# Nanobody mutations against a Planctomycetota plasmid stabilization protein

The starting design was a 117-residue nanobody (VHH) set against a plasmid stabilization system protein from Planctomycetota. All structures and outcomes here came from computational prediction, and none was tested experimentally.

Target sequence: MDERPFWFHPDASAEVLVAHDRYGEVTFKLAERFQDELERSRQTITRGPQVWPEYLYGTQRYLLKGFPYFIVYRAVPDRIEIIAVAHERQRPGYWADRTVS

Starting design: QVQLVESGGGLVQSGDSLRLSCTASGRSIYLYNVGWYRQAPGKRRELVADIDWFSNTKYADSVKGRFTISRDNTKDTVYLQMNSLKPEDTAVYYCNARRIGTDENYWGKGTQVTVSS

A model of the two together, with the target as the first chain:
Amino acid sequence: MDERPFWFHPDASAEVLVAHDRYGEVTFKLAERFQDELERSRQTITRGPQVWPEYLYGTQRYLLKGFPYFIVYRAVPDRIEIIAVAHERQRPGYWADRTVS
Amino acid sequence: QVQLVESGGGLVQSGDSLRLSCTASGRSIYLYNVGWYRQAPGKRRELVADIDWFSNTKYADSVKGRFTISRDNTKDTVYLQMNSLKPEDTAVYYCNARRIGTDENYWGKGTQVTVSS
Repeated sequence: MDERPFWFHPDASAEVLVAHDRYGEVTFKLAERFQDELERSRQTITRGPQVWPEYLYGTQRYLLKGFPYFIVYRAVPDRIEIIAVAHERQRPGYWADRTVS
Repeated sequence: QVQLVESGGGLVQSGDSLRLSCTASGRSIYLYNVGWYRQAPGKRRELVADIDWFSNTKYADSVKGRFTISRDNTKDTVYLQMNSLKPEDTAVYYCNARRIGTDENYWGKGTQVTVSS
């Protein structure tokens, strides 16, 4: 089990907030399902961060089941960095500036 | 609006354990970073432990190894398990919740913990 903490880029946190609140405007249950899927992604990525498909700019991606979102992340020695929580219709790589320190 | 209610405080003897609960109402705690703070008479309020919305934890040096913070999002509750309590841990313990990506910041009214020698 990988014990590295997760770090969310501020823009990735904002994307979570916006998505969660939008689903909540539809129903409380839908926001709850989005929340549950995000929690499942944390557990799944923690079990083997390296196993998920390579993506743009040295990141990897993890598709949220049942939602049109994927997590863009990179595992560095001291943490797992969440670069974006991207809607599938967003321009690929719109978050690229977040990967430069 | 989020309301936070702390519970589980009380009078205990040195070396005892105590578990504090912070239960939120009004909104799910999921997108909140939550912390326990304490304030002894005549002292500034200090951070004891923090758990972010994704369950990463941080602790004050004075409590590392003795206290454990955890969260149960299904119950909208954050816990502070306090083991090996010392008289120096005597304080009012406050829960603080901060919604990610916002300036939202909420405080509970506190619960008294008193540790006798």

Residues are numbered sequentially along each chain, without an antibody numbering scheme. The nanobody lay across a strand and a helical surface of the target. In CDR1, Y30 rested on the target's H20 and Q35, and L31 on its L17 and H20. In CDR2, W53 packed against target F8 and V16, and F54 against F6, F8 and R42, while N56 touched P5 and hydrogen bonded to the backbone of F6. From CDR3, R99 formed a salt bridge with target D21.

Each design was built on the best one so far, called the reference, and compared with it.

## Design 1: F54Y

F54Y scored about level with the starting design. In CDR2, the tyrosine kept the phenylalanine's packing on target F6 and F8 but no longer lay against R42. Elsewhere, binder I100 settled onto target S13, and binder N56 left P5. The aromatic ring seemed to do much the same job with or without a hydroxyl, and the reference was unchanged.

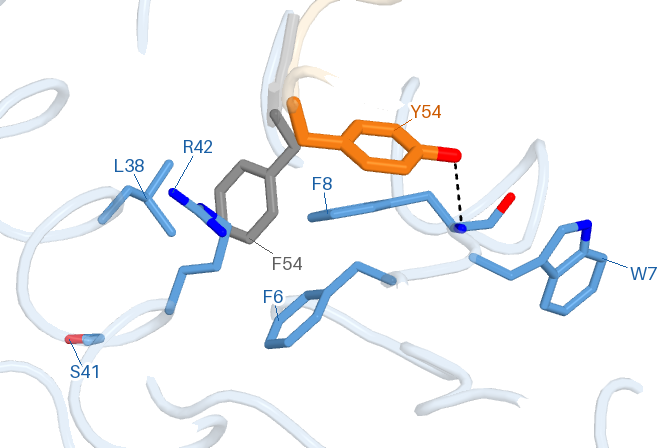
F54Y near target F6, W7, F8 and R42, with the old side chain in gray, the new one in orange and target residues in blue. Each close-up shows one of several predicted models, with close polar atoms joined by dashes; the text counts only contacts that most of the models share.

## Design 2: F54E

With glutamate at the same position, the nanobody was predicted to bind far worse, and it could not be placed on the target with confidence. A negative charge might seem a good partner for target R42, but F54 had also covered the rings of F6 and F8. A carboxylate is costly to bury, which probably made it a poor substitute there. The mutation was dropped.

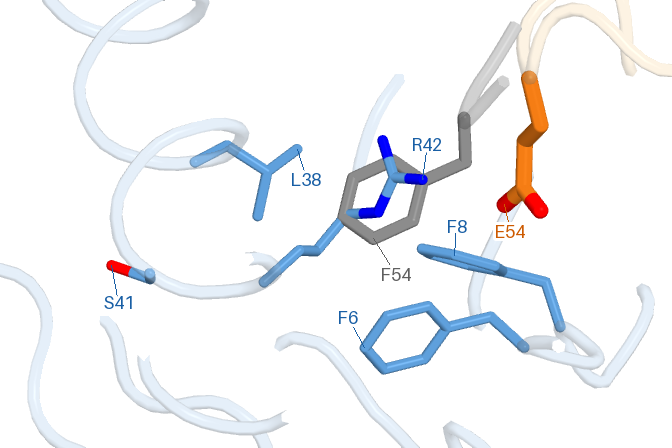
F54E beside target F6, F8 and R42.

## Design 3: T102V

T102V, in CDR3, scored far below the reference and left no reliable binding pose. The threonine had only grazed target L17, and valine is nearly the same shape, with a methyl in place of the hydroxyl. That faint contact did not explain so large a loss. T102 stayed.

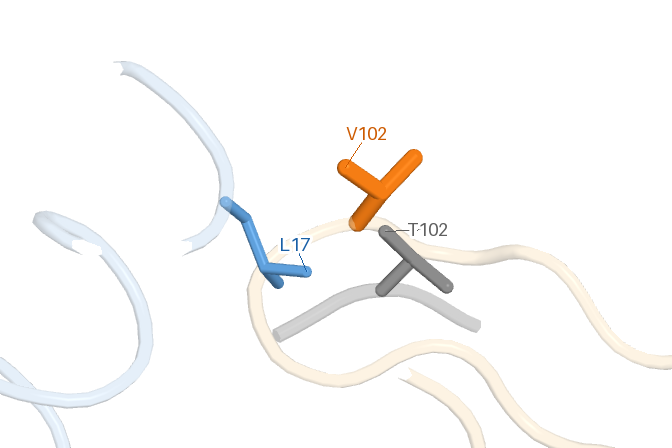
T102V next to target L17.

## Design 4: L31A

Shortening L31 to alanine in CDR1 made predicted binding much worse, with no dependable pose. The leucine had packed against L17 and H20, which lie about a turn apart on a target helix. Alanine was probably too short to reach them and shield that surface from water. The leucine was retained.

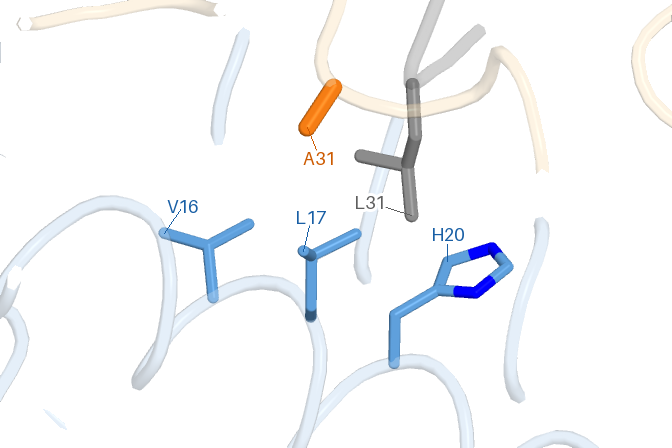
L31A facing target V16, L17 and H20.

## Design 5: Y30W, F54Y and I100V

The combination of Y30W, F54Y and I100V scored above the starting design. In CDR1, W30 kept the tyrosine's contacts with target H20 and Q35, extended to V16 and L38, and hydrogen bonded to E39. An indole suits such a mixed site because it offers a broad nonpolar face and an NH that can donate to a carboxylate.

Y54 packed on target F6, F8 and R42 and added a hydrogen bond to R42. In CDR3, V100 packed on target S13, where isoleucine had only brushed S13 and L17. The binder's unchanged W53 gained packing on S13 and L38 and a hydrogen bond to S13, while its N56 lost contact with P5. This comparison could not divide the credit among the mutations, and all three went into the new reference.

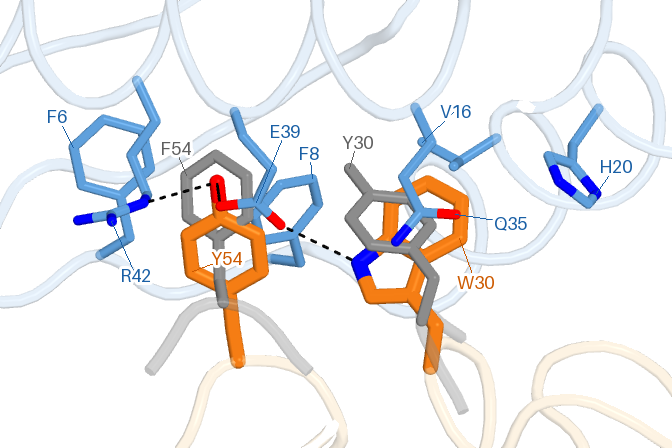
F54Y and Y30W among target F6, F8, V16, H20, Q35, E39 and R42.

## Design 6: Y54F

Returning Y54 to phenylalanine was predicted to weaken binding sharply, and no confident pose emerged. In the reference, the tyrosine had both packed on target F6, F8 and R42 and hydrogen bonded to R42. The two rings had been about equivalent in design 1, so the value of tyrosine apparently depended on having W30, V100 or both alongside it. Y54 was kept.

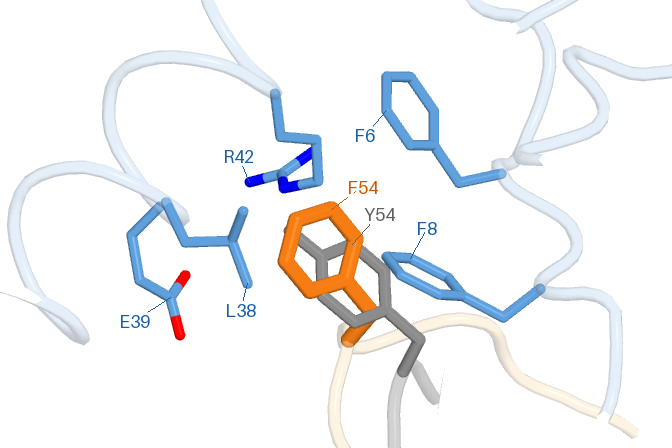
Y54F near target F6, F8, E39 and R42.

## Design 7: Y54E

Y54E also fell far below the reference, with no trustworthy placement on the target. As in design 2, glutamate removed the ring that had covered target F6 and F8. Its failure in both backgrounds suggested that a possible attraction to R42 could not replace aromatic packing. It was not carried forward.

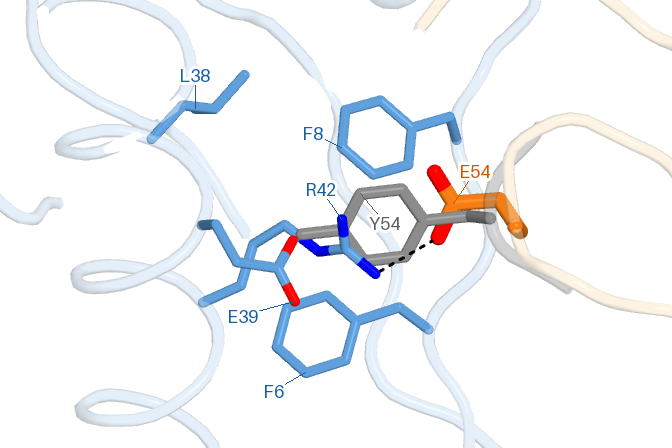
Y54E alongside target F6, F8, E39 and R42.

## Design 8: G101A

G101A was predicted to bind better than the reference. The CDR3 glycine had hardly reached target A14, whereas the alanine packed against it, although the neighboring binder residue V100 lost its packing on S13. A methyl group plausibly filled a small gap over the helix, and it may also have limited the loop's flexibility. This design became the reference.

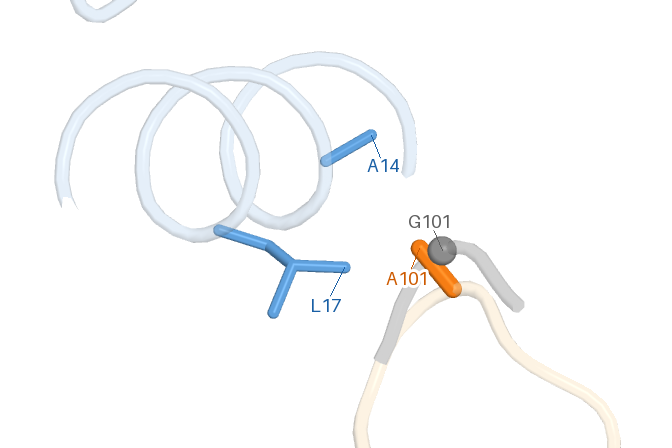
G101A beside target A14 and L17.

## Design 9: N56V

Valine in place of N56 in CDR2 scored well below the new reference, a large loss. The asparagine had hydrogen bonded to the backbone of target F6, while valine made only glancing contact with that residue. An exposed strand backbone offers polar groups that a nonpolar side chain cannot satisfy, and the branched valine may also have suited the loop's shape poorly. N56 remained.

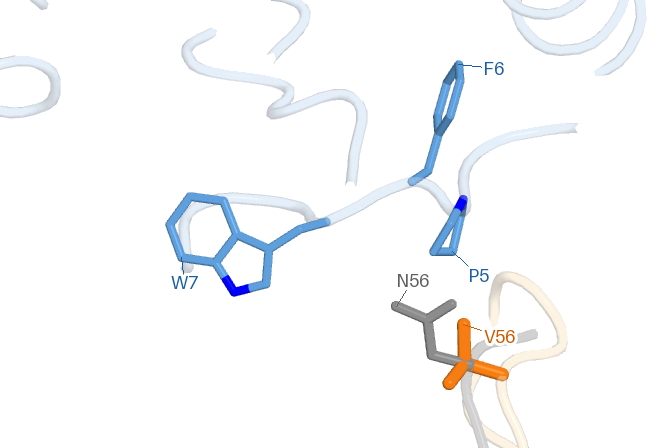
N56V near target P5, F6 and W7.

## Design 10: W30Y

Reverting W30 to tyrosine gave a design predicted to bind worse. The tryptophan had spanned target V16, H20, Q35, L38 and E39, with a hydrogen bond to E39, but tyrosine reached only H20 and Q35. New packing by binder L31 on V16 and binder V100 on S13 did not make up the difference. This single reversion showed that W30 contributed in its own right, probably through its wider reach and hydrogen bond, and it stayed in the reference.

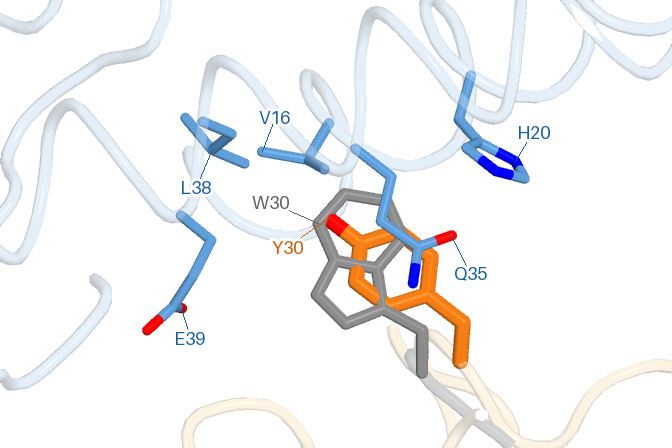
W30Y with target V16, H20, Q35, L38 and E39.

## Design 11: N56Y, R99K and T102V

Together, N56Y, R99K and T102V scored far below the reference, and the nanobody shifted on the target. Y56 packed on target W7 in place of the asparagine's hydrogen bond to the F6 backbone. R99 had packed on target L17 and paired with D21, but K99 only skimmed L17 and formed no salt bridge, despite its positive charge. V102, like the threonine, barely met L17.

Elsewhere, binder V100 gained packing on L17, and binder Y54 lost its contact with W7. The missing polar interactions may have mattered, but T102V had been damaging alone, so the loss could not be assigned to one mutation. None was kept.

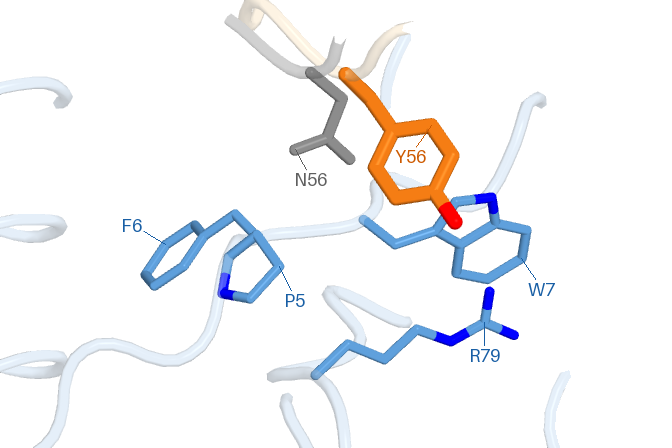
N56Y near target P5, F6, W7 and R79.

## Design 12: W30Y, Y54F and N56G

Predicted binding was far worse with W30Y, Y54F and N56G combined. Y30 again reached only target H20 and Q35. F54 packed on target F6, F8 and R42, but lacked the contact with W7 and the backbone hydrogen bond to R42 that Y54 made in this reference. G56 had no lasting contact to replace the bond to the F6 backbone.

Binder W53 also lost its packing on S13 and L38, while L31 gained V16 and V100 gained S13. Both aromatic reversions had already been unfavorable singly, so the effect of N56G remained unclear. The reference stood.

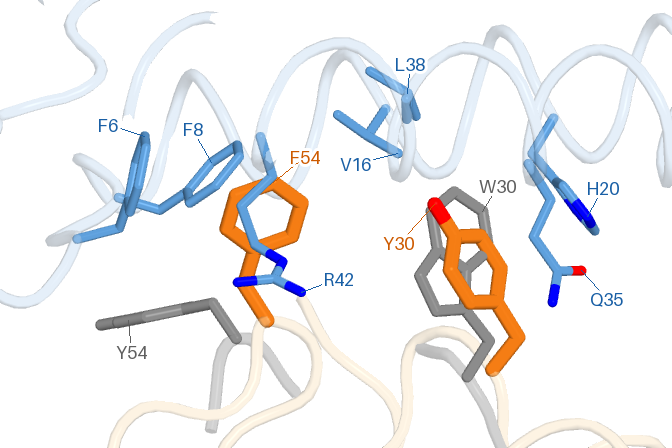
W30Y and Y54F among target F6, F8, V16, H20, Q35, L38 and R42.

## Design 13: S55G

S55G, in CDR2, scored above the reference. Neither serine nor glycine made steady contact with the target, and binder N56 actually lost its hydrogen bond to the backbone of target F6, so the contacts did not account for the gain. Glycine tolerates backbone angles that other residues do not, and it may have eased the turn following W53 and Y54. The result also suggested that the N56 bond was dispensable and might not fully explain design 9. This design became the reference.

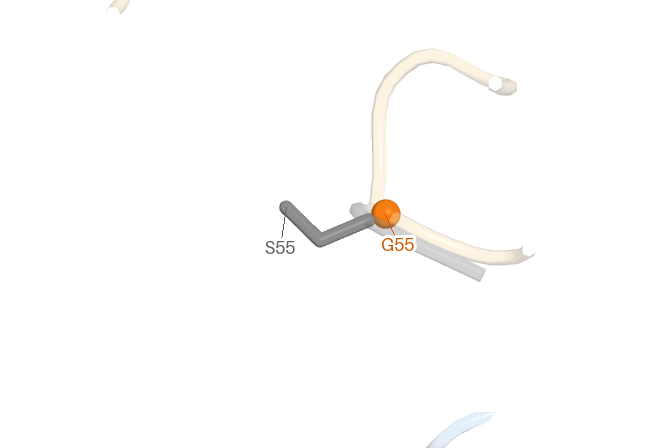
S55G, with no target residue close enough to be drawn.

## Design 14: S28T, L31Y and Y54F

The design carrying S28T, L31Y and Y54F was predicted to bind far worse and had no reliable pose. In the reference, S28 in CDR1 had lightly touched target Q35, L31 had packed on L17 and H20, and Y54 had covered F6, W7 and F8 with a backbone hydrogen bond to R42. A tyrosine may have been too bulky at position 31, but Y54F alone had caused a similar collapse earlier, so neither CDR1 mutation could be judged separately. All three were discarded.

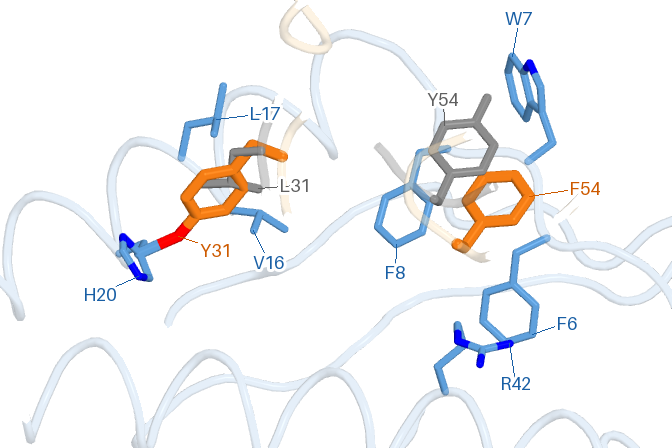
Y54F and L31Y near target F6, W7, F8, V16, L17, H20 and R42.

## Design 15: N105S

N105S left predicted binding essentially unchanged. This CDR3 position made no steady contact with the target as either asparagine or serine, consistent with little effect from exchanging small polar side chains. The reference kept N105.

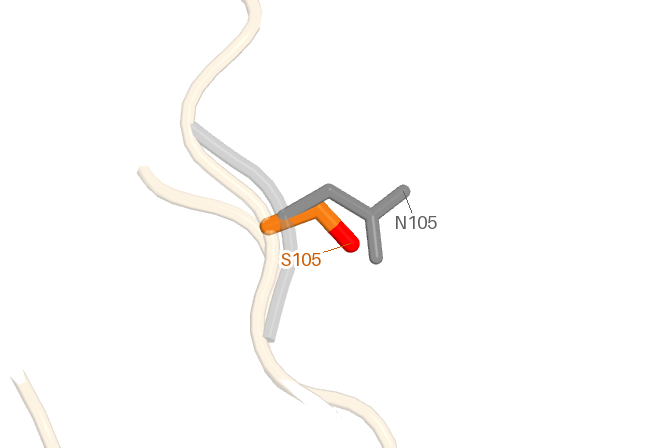
N105S, with no target residue within drawing range.

## Design 16: R99W

R99W scored far below the reference, and no confident pose was found. The arginine had packed on target L17 while its charged tip paired with D21. Tryptophan offers nonpolar surface but cannot form that salt bridge, and its rigid ring may have fitted poorly against the helix. R99 was retained.

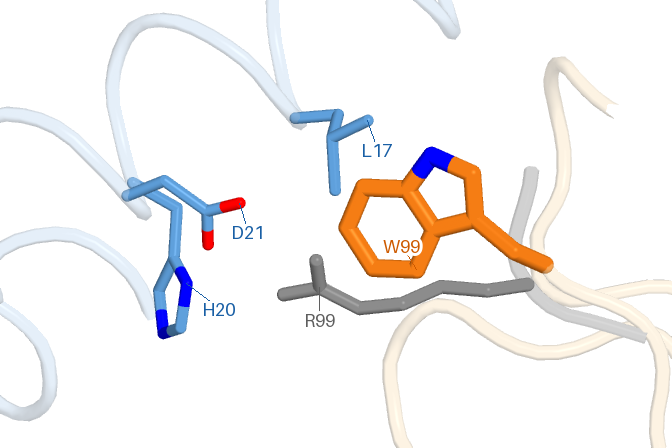
R99W laid onto the reference's pose, beside target L17, H20 and D21.

## The final design

The best design overall was design 13, which carried Y30W, F54Y, S55G, I100V and G101A. It scored far above the starting design, and its interface was predicted with confidence.

Final design: QVQLVESGGGLVQSGDSLRLSCTASGRSIWLYNVGWYRQAPGKRRELVADIDWYGNTKYADSVKGRFTISRDNTKDTVYLQMNSLKPEDTAVYYCNARRVATDENYWGKGTQVTVSS

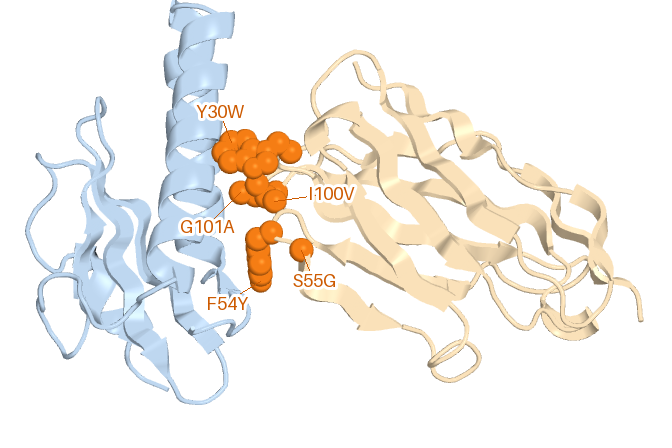
The whole final complex, with the target in pale blue, the binder in pale orange and side chains that differ from the start as orange spheres.

## What this target wants from a binder

The predictions favored a core of aromatic side chains. Tryptophan at binder position 30 spanned target V16, H20, Q35, L38 and E39 and hydrogen bonded to E39. Tyrosine at 54 covered the strand residues F6, W7 and F8, and was preferred to phenylalanine once W30 and V100 were present. W53 packed on target F8, S13, V16 and L38 and hydrogen bonded to S13, although no alternative to it was tested.

Along the target helix, the predictions favored leucine at binder position 31 against L17 and H20, arginine at 99 to lie on L17 and pair with D21, and alanine at 101 against A14. Glycine was preferred at 55, possibly for loop shape, while the separate value of V100 remained unknown.

The mutations to avoid, by these predictions, were glutamate at binder position 54, alanine at 31, tryptophan at 99, and valine at 56 or 102. Positions 55 and 102 also showed that a residue with little or no target contact could still change predicted binding.